# Reading a minibinder interface on ribosomal protein bL25

The surface covered by this 89-residue minibinder runs from an arginine-bearing helix, across several beta strands, to a loop displaying histidine, proline and tryptophan. It belongs to large ribosomal subunit protein bL25 from Cyanophyceae, and the sequence here may be one domain of that protein.

Target sequence: MALSIECQQRPEKVNPRALRREGLIPATLYGHNGAESISLVVDHKTAITMLRSVTVKETPIEVKIPHLSWEGEAVVQEIQCHPWRRNLYHLAFFAGKK

Starting binder: DDLERIKRELREALKRGANLIVDLYEINATKKEVKRALDRMGDLFEDLVDYVADNQLPVIFKTKLTIERVRGGDRYNLRFRIVFKLRNQ

Predicted complex (target, then binder):
């Protein structure tokens, strides 16, 4: 069974720290169309659950972005956490060609 | 302040197509000072992560935290290294 994650549009002009306080994690998807990147948010609990099954840069996941009617295969390319508390700050998905 | 300096250095490095290494130090620190330094460094890193994401900068991060006790005492030397590497590739 393939892993999937639904991402939502990142609210404009909302402080990323406020997003995290509300249980959302800022995320970025790139590699899908040249130099473009998409600013997203994902639910924190959903993100943590998915990451338990992911090898960074290797595990294919299906990323779904409903507001853009976009679906595609990606890997988790980068995970950014607090340096010693390890709480999650940001996720980057790479949807580029193999 | 460190945030604005690092932002400037990162922009300069990107113009040159170069990686950037930033070291943040707290030297001969008590346990309380270490805790405050770690909180400050964590906040700084969070702001940098957000800056990179908000500006869609083509970099990835590597970090390393080192805490070493000063010989014979209750003091510590702390280094937090942040490496910004060009994403390409």
């Amino acid at each position: 069974m393939a892993l999937s994650i639904e991402c939502q549009q990142r609210p404009e002009k909302v402080n990323p720290r406020a997003l995290r306080r509300e249980g959302l994690i800022p995320a970025t998807l790139y590699g899908h169309n040249g130099a473009e990147s998409i600013s997203l948010v994902v639910d924190h609990k959903t993100a943590i659950t998915m990451l338990r099954s992911v090898t960074v840069k290797e595990t294919p996941i299906e990323v779904k972005i409903p507001h853009l009617s976009w679906e595609g295969e990606a890997v988790v390319q980068e995970i950014q956490c607090h340096p010693w508390r390890r709480n999650l700050y940001h996720l980057a998905f790479f949807a580029g060609k193999k | 302040d460190d945030l604005e300096r690092i932002k400037r250095e990162l922009r300069e490095a990107l113009k040159r197509g170069a990686n950037l290494i930033v070291d943040l130090y707290e030297i001969n620190a008590t346990k309380k000072e270490v805790k405050r330094a770690l909180d400050r460094m964590g906040d700084l890193f969070e702001d940098l992560v957000d800056y990179v994401a908000d500006n869609q900068l083509p970099v990835i991060f590597k970090t390393k935290l080192t805490i070493e006790r000063v010989r014979g005492g209750d003091r510590y030397n702390l280094r937090f290294r942040i490496v910004f590497k060009l994403r390409n590739q």

The binder's second helix supplies most of the contacts, joined by the following loop, two strands and the tail. All structures and binding outcomes here are predicted by a model, and none is an experimental result. Each step makes one or more replacements in the best design so far, and they carry forward only if the variant scores above it.

## The second helix and its supporting scaffold

Q: The binder's Asp50 touches target Pro16 and forms a salt bridge with target Arg20, while its Phe80 rests on target Pro83. What does D50E/F80H do?

A: It scores far below the starting design, and the model finds no reliable placement for it. The longer acid may fit poorly, or histidine may weaken a nonpolar contact, but the two cannot be separated.

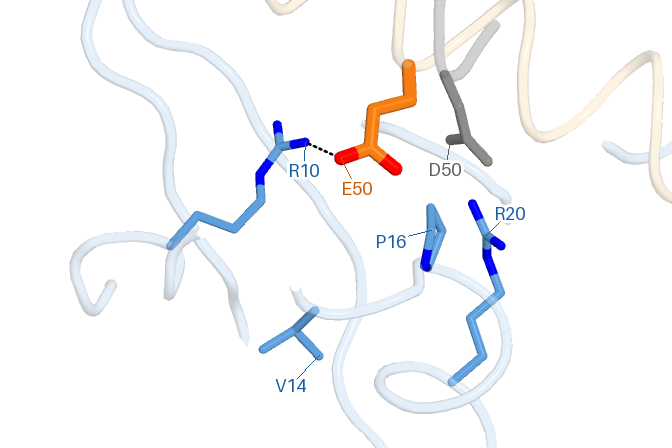
D50E, with the old side chain in gray, the new one in orange, and target Arg10, Val14, Pro16 and Arg20 in blue. These views use one predicted model apiece and draw its polar contacts as dashes; the text follows the consensus of the predictions, so the two can differ.

Q: Binder Gly42 grazes target His82 and Tyr89. Binder Glu46 lies against target Arg17, Arg20 and Tyr89, pairing with both arginines. How does G42T/E46D fare?

A: The predicted effect is strongly negative, leaving the binding geometry uncertain. Aspartate keeps the charge but may not reach both arginines, and branched threonine could crowd the interface.

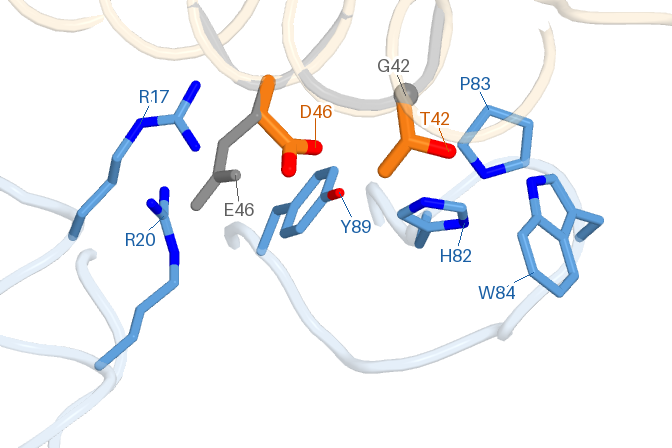
G42T/E46D laid onto the earlier design's pose, near target Arg17, Arg20, His82 and Tyr89.

Q: Leu14, in the binder's first helix, has no lasting contact with the target. Does L14I matter?

A: The prediction is essentially unchanged. Isoleucine also stays off the target, and the scaffold seems to accept either isomer.

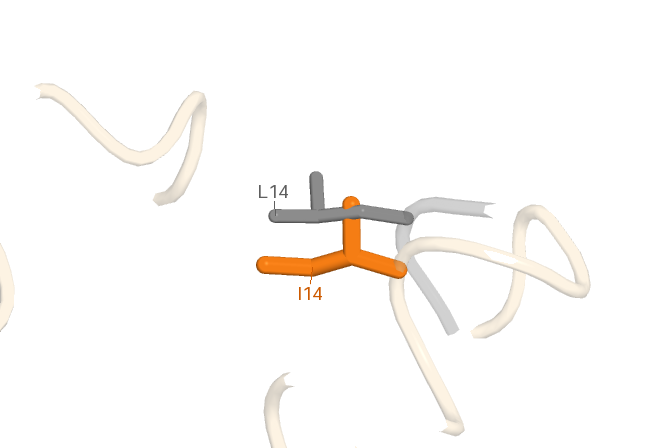
L14I, with no target residue close enough to draw.

Q: Phe80 reaches target Pro83 from the binder's third strand. What happens with F80P?

A: It scores about level, so Phe80 stays. Proline loses the contact, while binder Val49 gains one with target Tyr89 and binder Phe61 gains a backbone hydrogen bond to target Gln80. These may offset the loss.

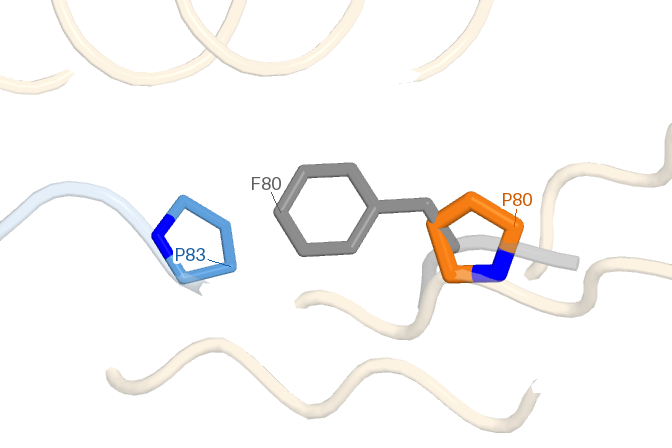
F80P beside target Pro83.

## The target's strands and arginines

Q: Binder Glu46 pairs with target Arg17 and Arg20, and Val49 touches target Gln80 and His90. Further along the binder, Val59 brushes target Glu78 and Phe61 meets target Gln80. What about E46N/V49N/V59H/F61Y?

A: This variant is much less likely to bind, by the model, and has no dependable pose. Losing both a charge and a nonpolar contact is a plausible cause, though no replacement is isolated.

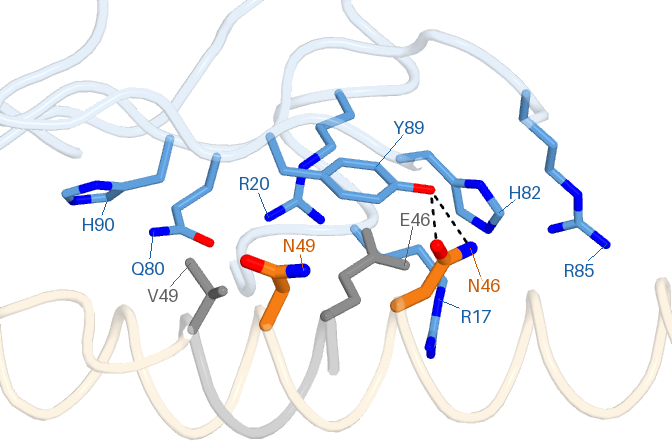
E46N/V49N among target Arg17, Arg20, Gln80, Tyr89 and His90.

Q: Binder Arg87 leans on target Tyr30 and hydrogen-bonds to it, while binder Glu46 holds the arginine pair. What follows from E46F/R87E?

A: It is expected to hurt badly, and no trustworthy complex emerges. Phenylalanine cannot form salt bridges, and the charge reversal in the tail may add to the cost.

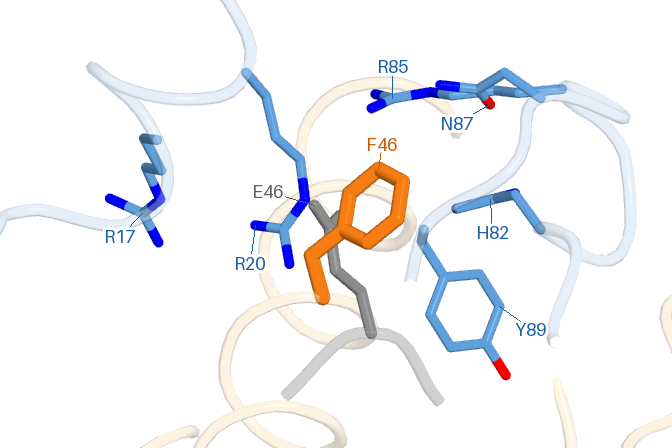
E46F near target Arg17, Arg20 and Tyr89.

Q: Binder Asp50 sits against target Pro16 and pairs with target Arg20. What does D50W do?

A: The variant is expected to be a weaker binder. Tryptophan touches target Arg10, Pro16, Leu19, Ile25, Pro26 and Val41, but the salt bridge is gone. Binder Asp43 switches from target Arg17 to Arg85, and binder Phe45 leaves target Tyr89. The large ring probably shifts the helix, at a cost its new contacts do not repay.

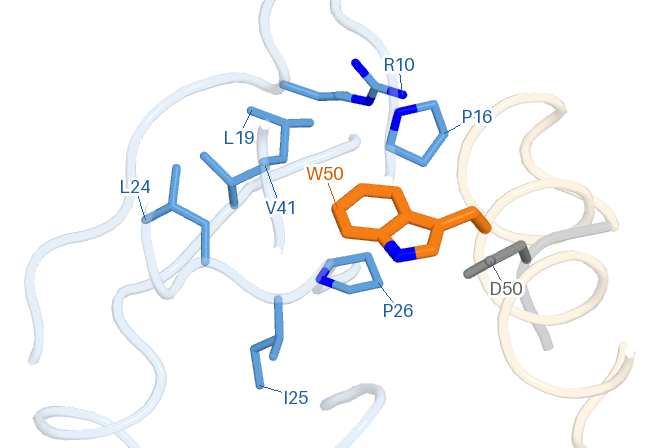
D50W with target Arg10, Pro16, Leu19, Ile25, Pro26 and Val41.

Q: Binder Asp43 makes a salt bridge and a backbone hydrogen bond with target Arg17. What does D43W do?

A: It is expected to help, and this becomes the best design so far. Tryptophan lies against target Arg17. Aromatic rings suit arginine's flat, charged end, and with binder Glu46 and Asp47 already pairing there, a ring may offer more than another acid.

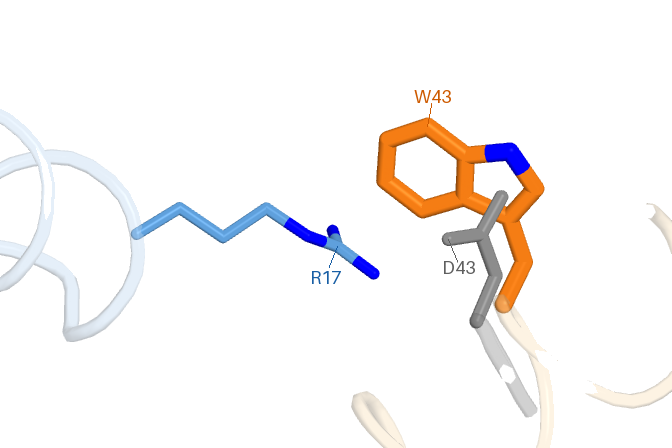
D43W beside target Arg17.

## From the target's Trp84 loop to the binder's own loop

Q: Binder Leu38 rests against target Trp84. How does L38F compare?

A: The predicted effect is neutral, and leucine stays. Phenylalanine keeps the contact and binder Met41 joins it, but binder Asp39 loses a salt bridge to target Arg85, perhaps making an even trade.

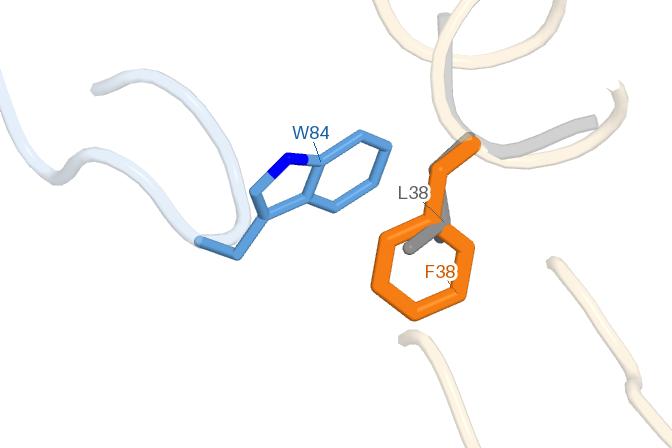
L38F beside target Trp84.

Q: In the binder's loop, Gln56 hydrogen-bonds to target Ser37 and Ile60 touches target Glu78. What comes of Q56S/I60P?

A: The pair scores below the best design so far. Serine keeps the hydrogen bond, while proline only skims target Glu78. Looser packing in this version of the loop may be responsible.

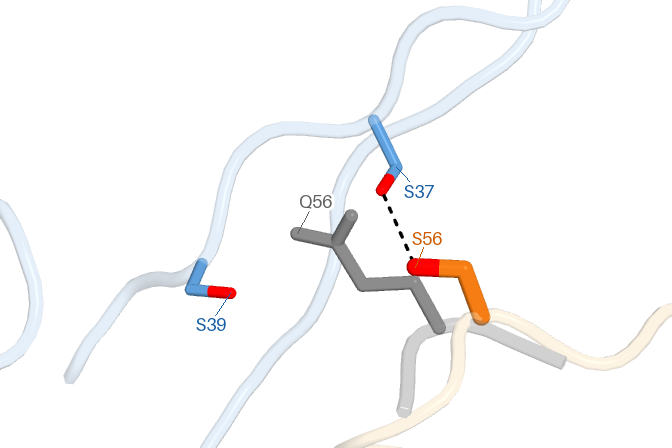
Q56S near target Ser37 and Ser39.

Q: Binder Phe45 now touches target Cys81, His82, Pro83 and Tyr89, and binder Ala53 meets target His90. The binder's Asp47 and Asp54 pair with target Arg17 and Arg10, respectively. What about F45L/D47Q/A53G/D54Y?

A: Binding is far less likely, by the model, which cannot settle on an arrangement. Two acids and some packing surface disappear together, and glycine may loosen the helix.

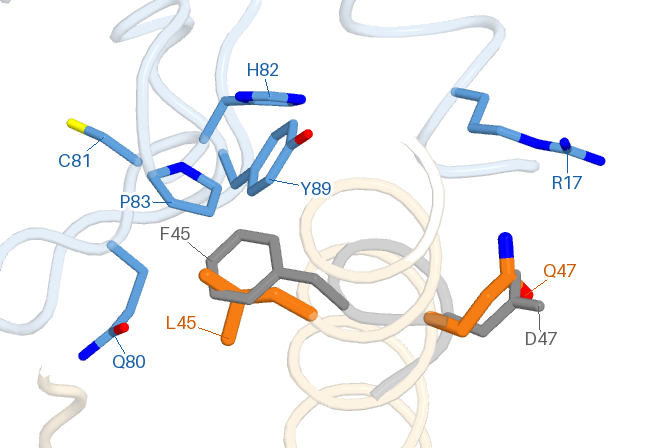
F45L/D47Q with target Arg17, Cys81, His82, Pro83 and Tyr89.

Q: Binder Leu14 is off the interface, and Gly42 lightly brushes target His82 and Trp84. Binder Asp50 meets target Pro16 and Arg20, and Ile60 meets target Glu78. How does L14I/G42A/D50N/I60P fare?

A: The predicted effect is positive, and all four carry forward. Alanine nestles against target His82 and Trp84, asparagine keeps target Pro16 and hydrogen-bonds to target Arg20, and proline now sits on target Glu78. Alanine may fill a small gap and steady the helix, but the credit belongs to the group.

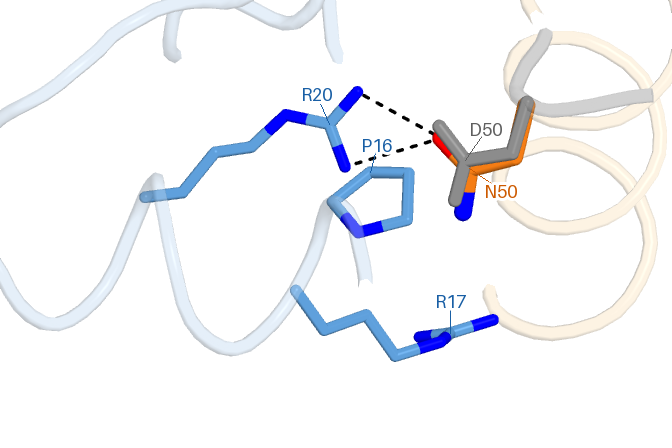
D50N with target Pro16, Arg17 and Arg20.

## The binder's strands and the middle of its helix

Q: Glu26, in the binder's first strand, makes no persistent target contact. What does E26V do?

A: It scores far below the best design so far. Valine stays off the target too, while binder Phe45 and Glu46 gain packing against target Cys81 and Arg20, respectively. The contacts do not explain the drop.

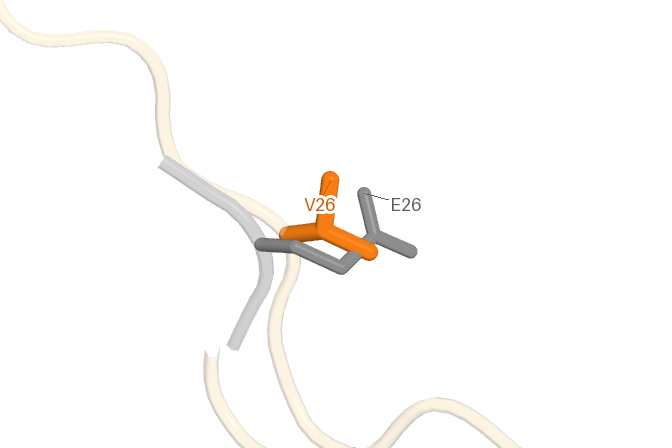
E26V, with no target residue within drawing range.

Q: Binder Phe45 touches target Pro83, Glu46 pairs with target Arg17 and Arg20, Asp54 pairs with target Arg10, and Arg87 meets target Tyr30 and Glu78. What happens with F45Y/E46S/D54N/R87K?

A: A much weaker binder is expected, with no credible docking position. Removing two acids that face arginines is a likely contributor.

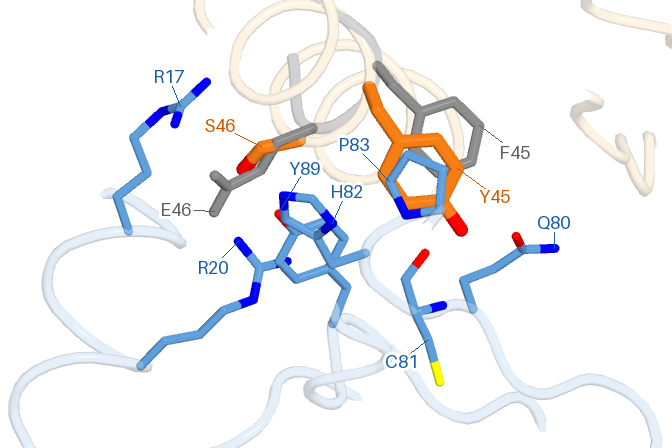
F45Y/E46S laid onto the earlier design's pose, near target Arg17, Arg20, Pro83 and Tyr89.

Q: The binder's Gln56 and Phe61 lie against target Ser37 and Gln80, respectively. Does Q56S/F61M change anything?

A: It scores about the same and is not kept. Serine hydrogen-bonds to target Ser37, and methionine makes a backbone hydrogen bond to target Gln80, apparently a fair exchange for the earlier packing.

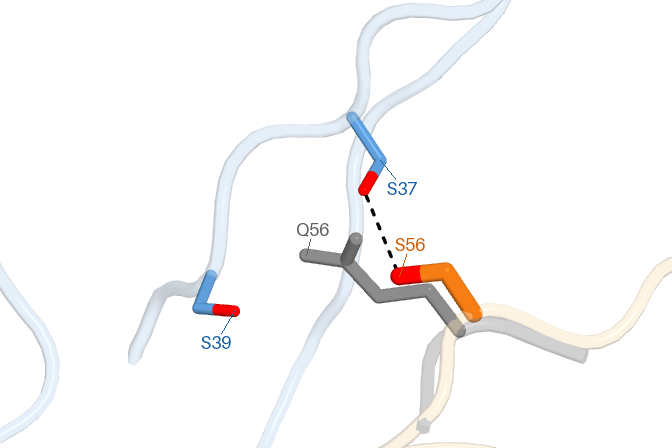
Q56S alongside target Ser37 and Ser39.

Q: Binder Val49 sits against target Gln80 and Tyr89. What is the effect of V49Q?

A: It is expected to hurt severely, and the model no longer places the binder with confidence. This single replacement suggests that the site needs a compact, nonpolar side chain.

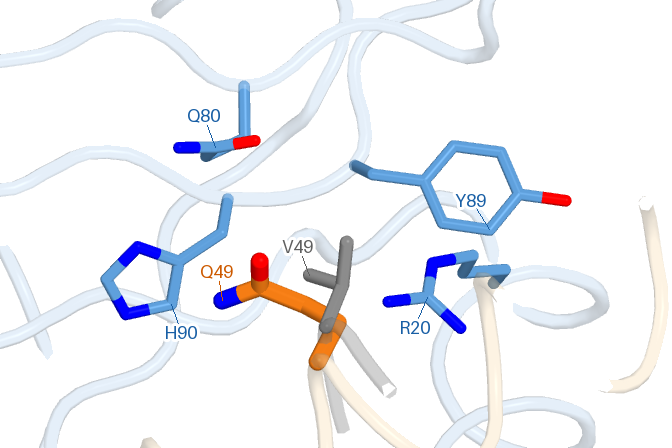
V49Q among target Arg20, Gln80, Tyr89 and His90.

Q: Binder Met41 just reaches target Trp84, while binder Asn50 touches target Pro16 and hydrogen-bonds to target Arg20. How does M41F/N50D do?

A: The predicted effect is negative. Phenylalanine settles on target Trp84, aspartate restores the salt bridge to target Arg20, and binder Val49 gains target His90. These contacts leave the decline unexplained, and either replacement could be responsible.

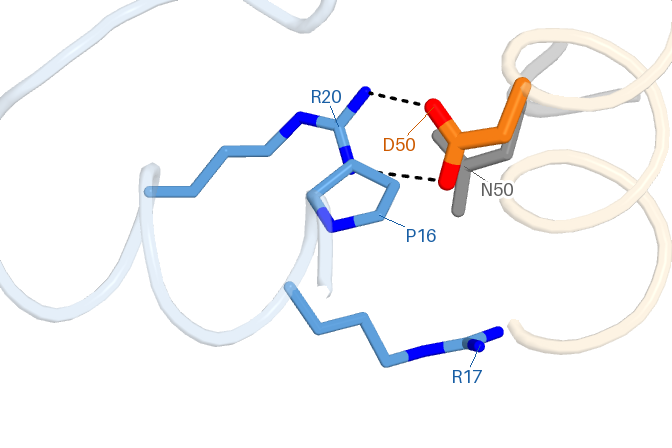
N50D near target Pro16, Arg17 and Arg20.

Q: Binder Phe45 rests on target Pro83, and binder Phe61 on target Gln80. What comes of F45H/F61M?

A: It scores above the best design so far, and both replacements are kept. Histidine touches target Pro83 and Tyr89, and methionine again makes a backbone hydrogen bond to target Gln80. Since F61M is neutral alongside Q56S, the smaller, more polar ring may supply the gain, although it is not tested alone.

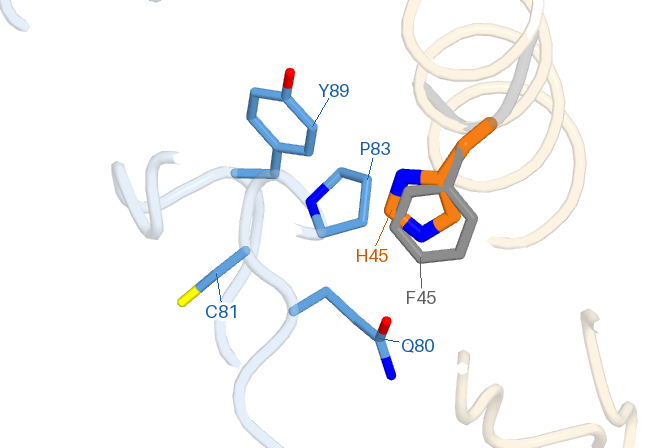
F45H with target Gln80, Cys81, Pro83 and Tyr89.

Q: Binder Trp43 lies against target Arg17 and makes a backbone hydrogen bond to it, while binder Asn50 meets target Pro16 and Arg20. What does W43D/N50D do?

A: The variant is less likely to bind, by the model. Both salt bridges return, but binder Pro60 loses its packing on target Glu78, and binder Arg87 its salt bridge there. Extra negative charge seems less useful here than the neutral side chains it displaces.

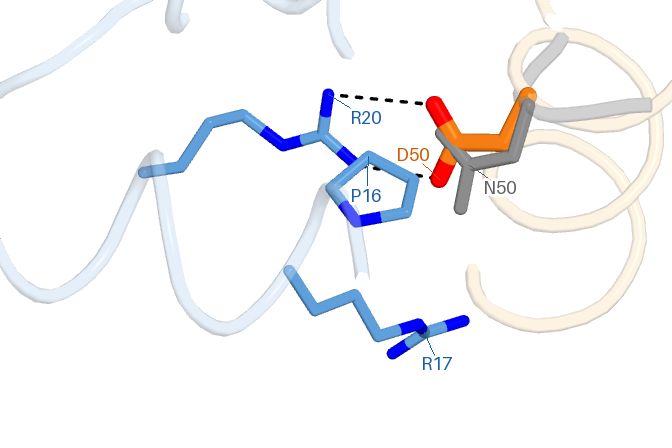
N50D beside target Pro16, Arg17 and Arg20.

## The whole interface

The best design overall comes from step 18 and carries L14I/G42A/D43W/F45H/D50N/I60P/F61M. It scores far above the start, and its interface is predicted with confidence.

Final binder: DDLERIKRELREAIKRGANLIVDLYEINATKKEVKRALDRMAWLHEDLVNYVADNQLPVPMKTKLTIERVRGGDRYNLRFRIVFKLRNQ

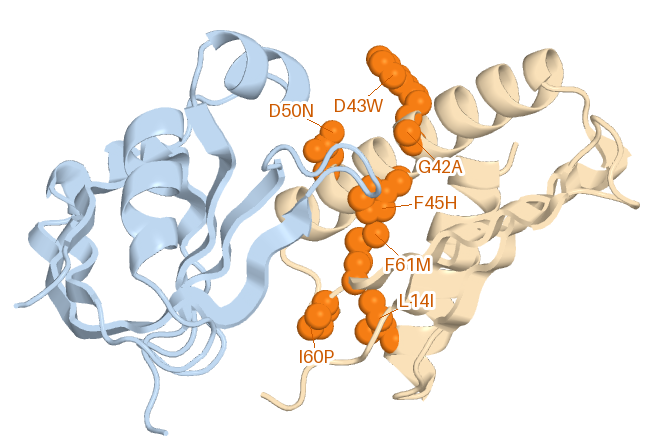
The final complex, with the target in pale blue, the binder in pale orange and side chains that differ from the start as orange spheres.

The predictions favor a helix with acids at particular places. Binder Glu46 pairs with target Arg17 and Arg20, Asp47 with target Arg17, and Asp54 with target Arg10. Every variant lacking Glu46 scores far lower, though each has other replacements too. Nearby, the model prefers tryptophan to aspartate at binder position 43 and, on evidence from combined steps only, asparagine at 50.

Compact side chains are favored in the middle, with binder Val49 against target Gln80 and Tyr89, and binder Ala42 against target His82 and Trp84. Like Ala42, the binder's His45, Pro60 and Met61 are supported only in combination. Its positions 38 and 80 show some tolerance, and its Arg87 reaches target Tyr30 and Glu78.

The predictions argue against a polar amide at binder position 49, a bulky ring at 50, and placing an acid opposite every target arginine. They also favor keeping binder Glu26, a reminder that a residue with no lasting target contact can still matter.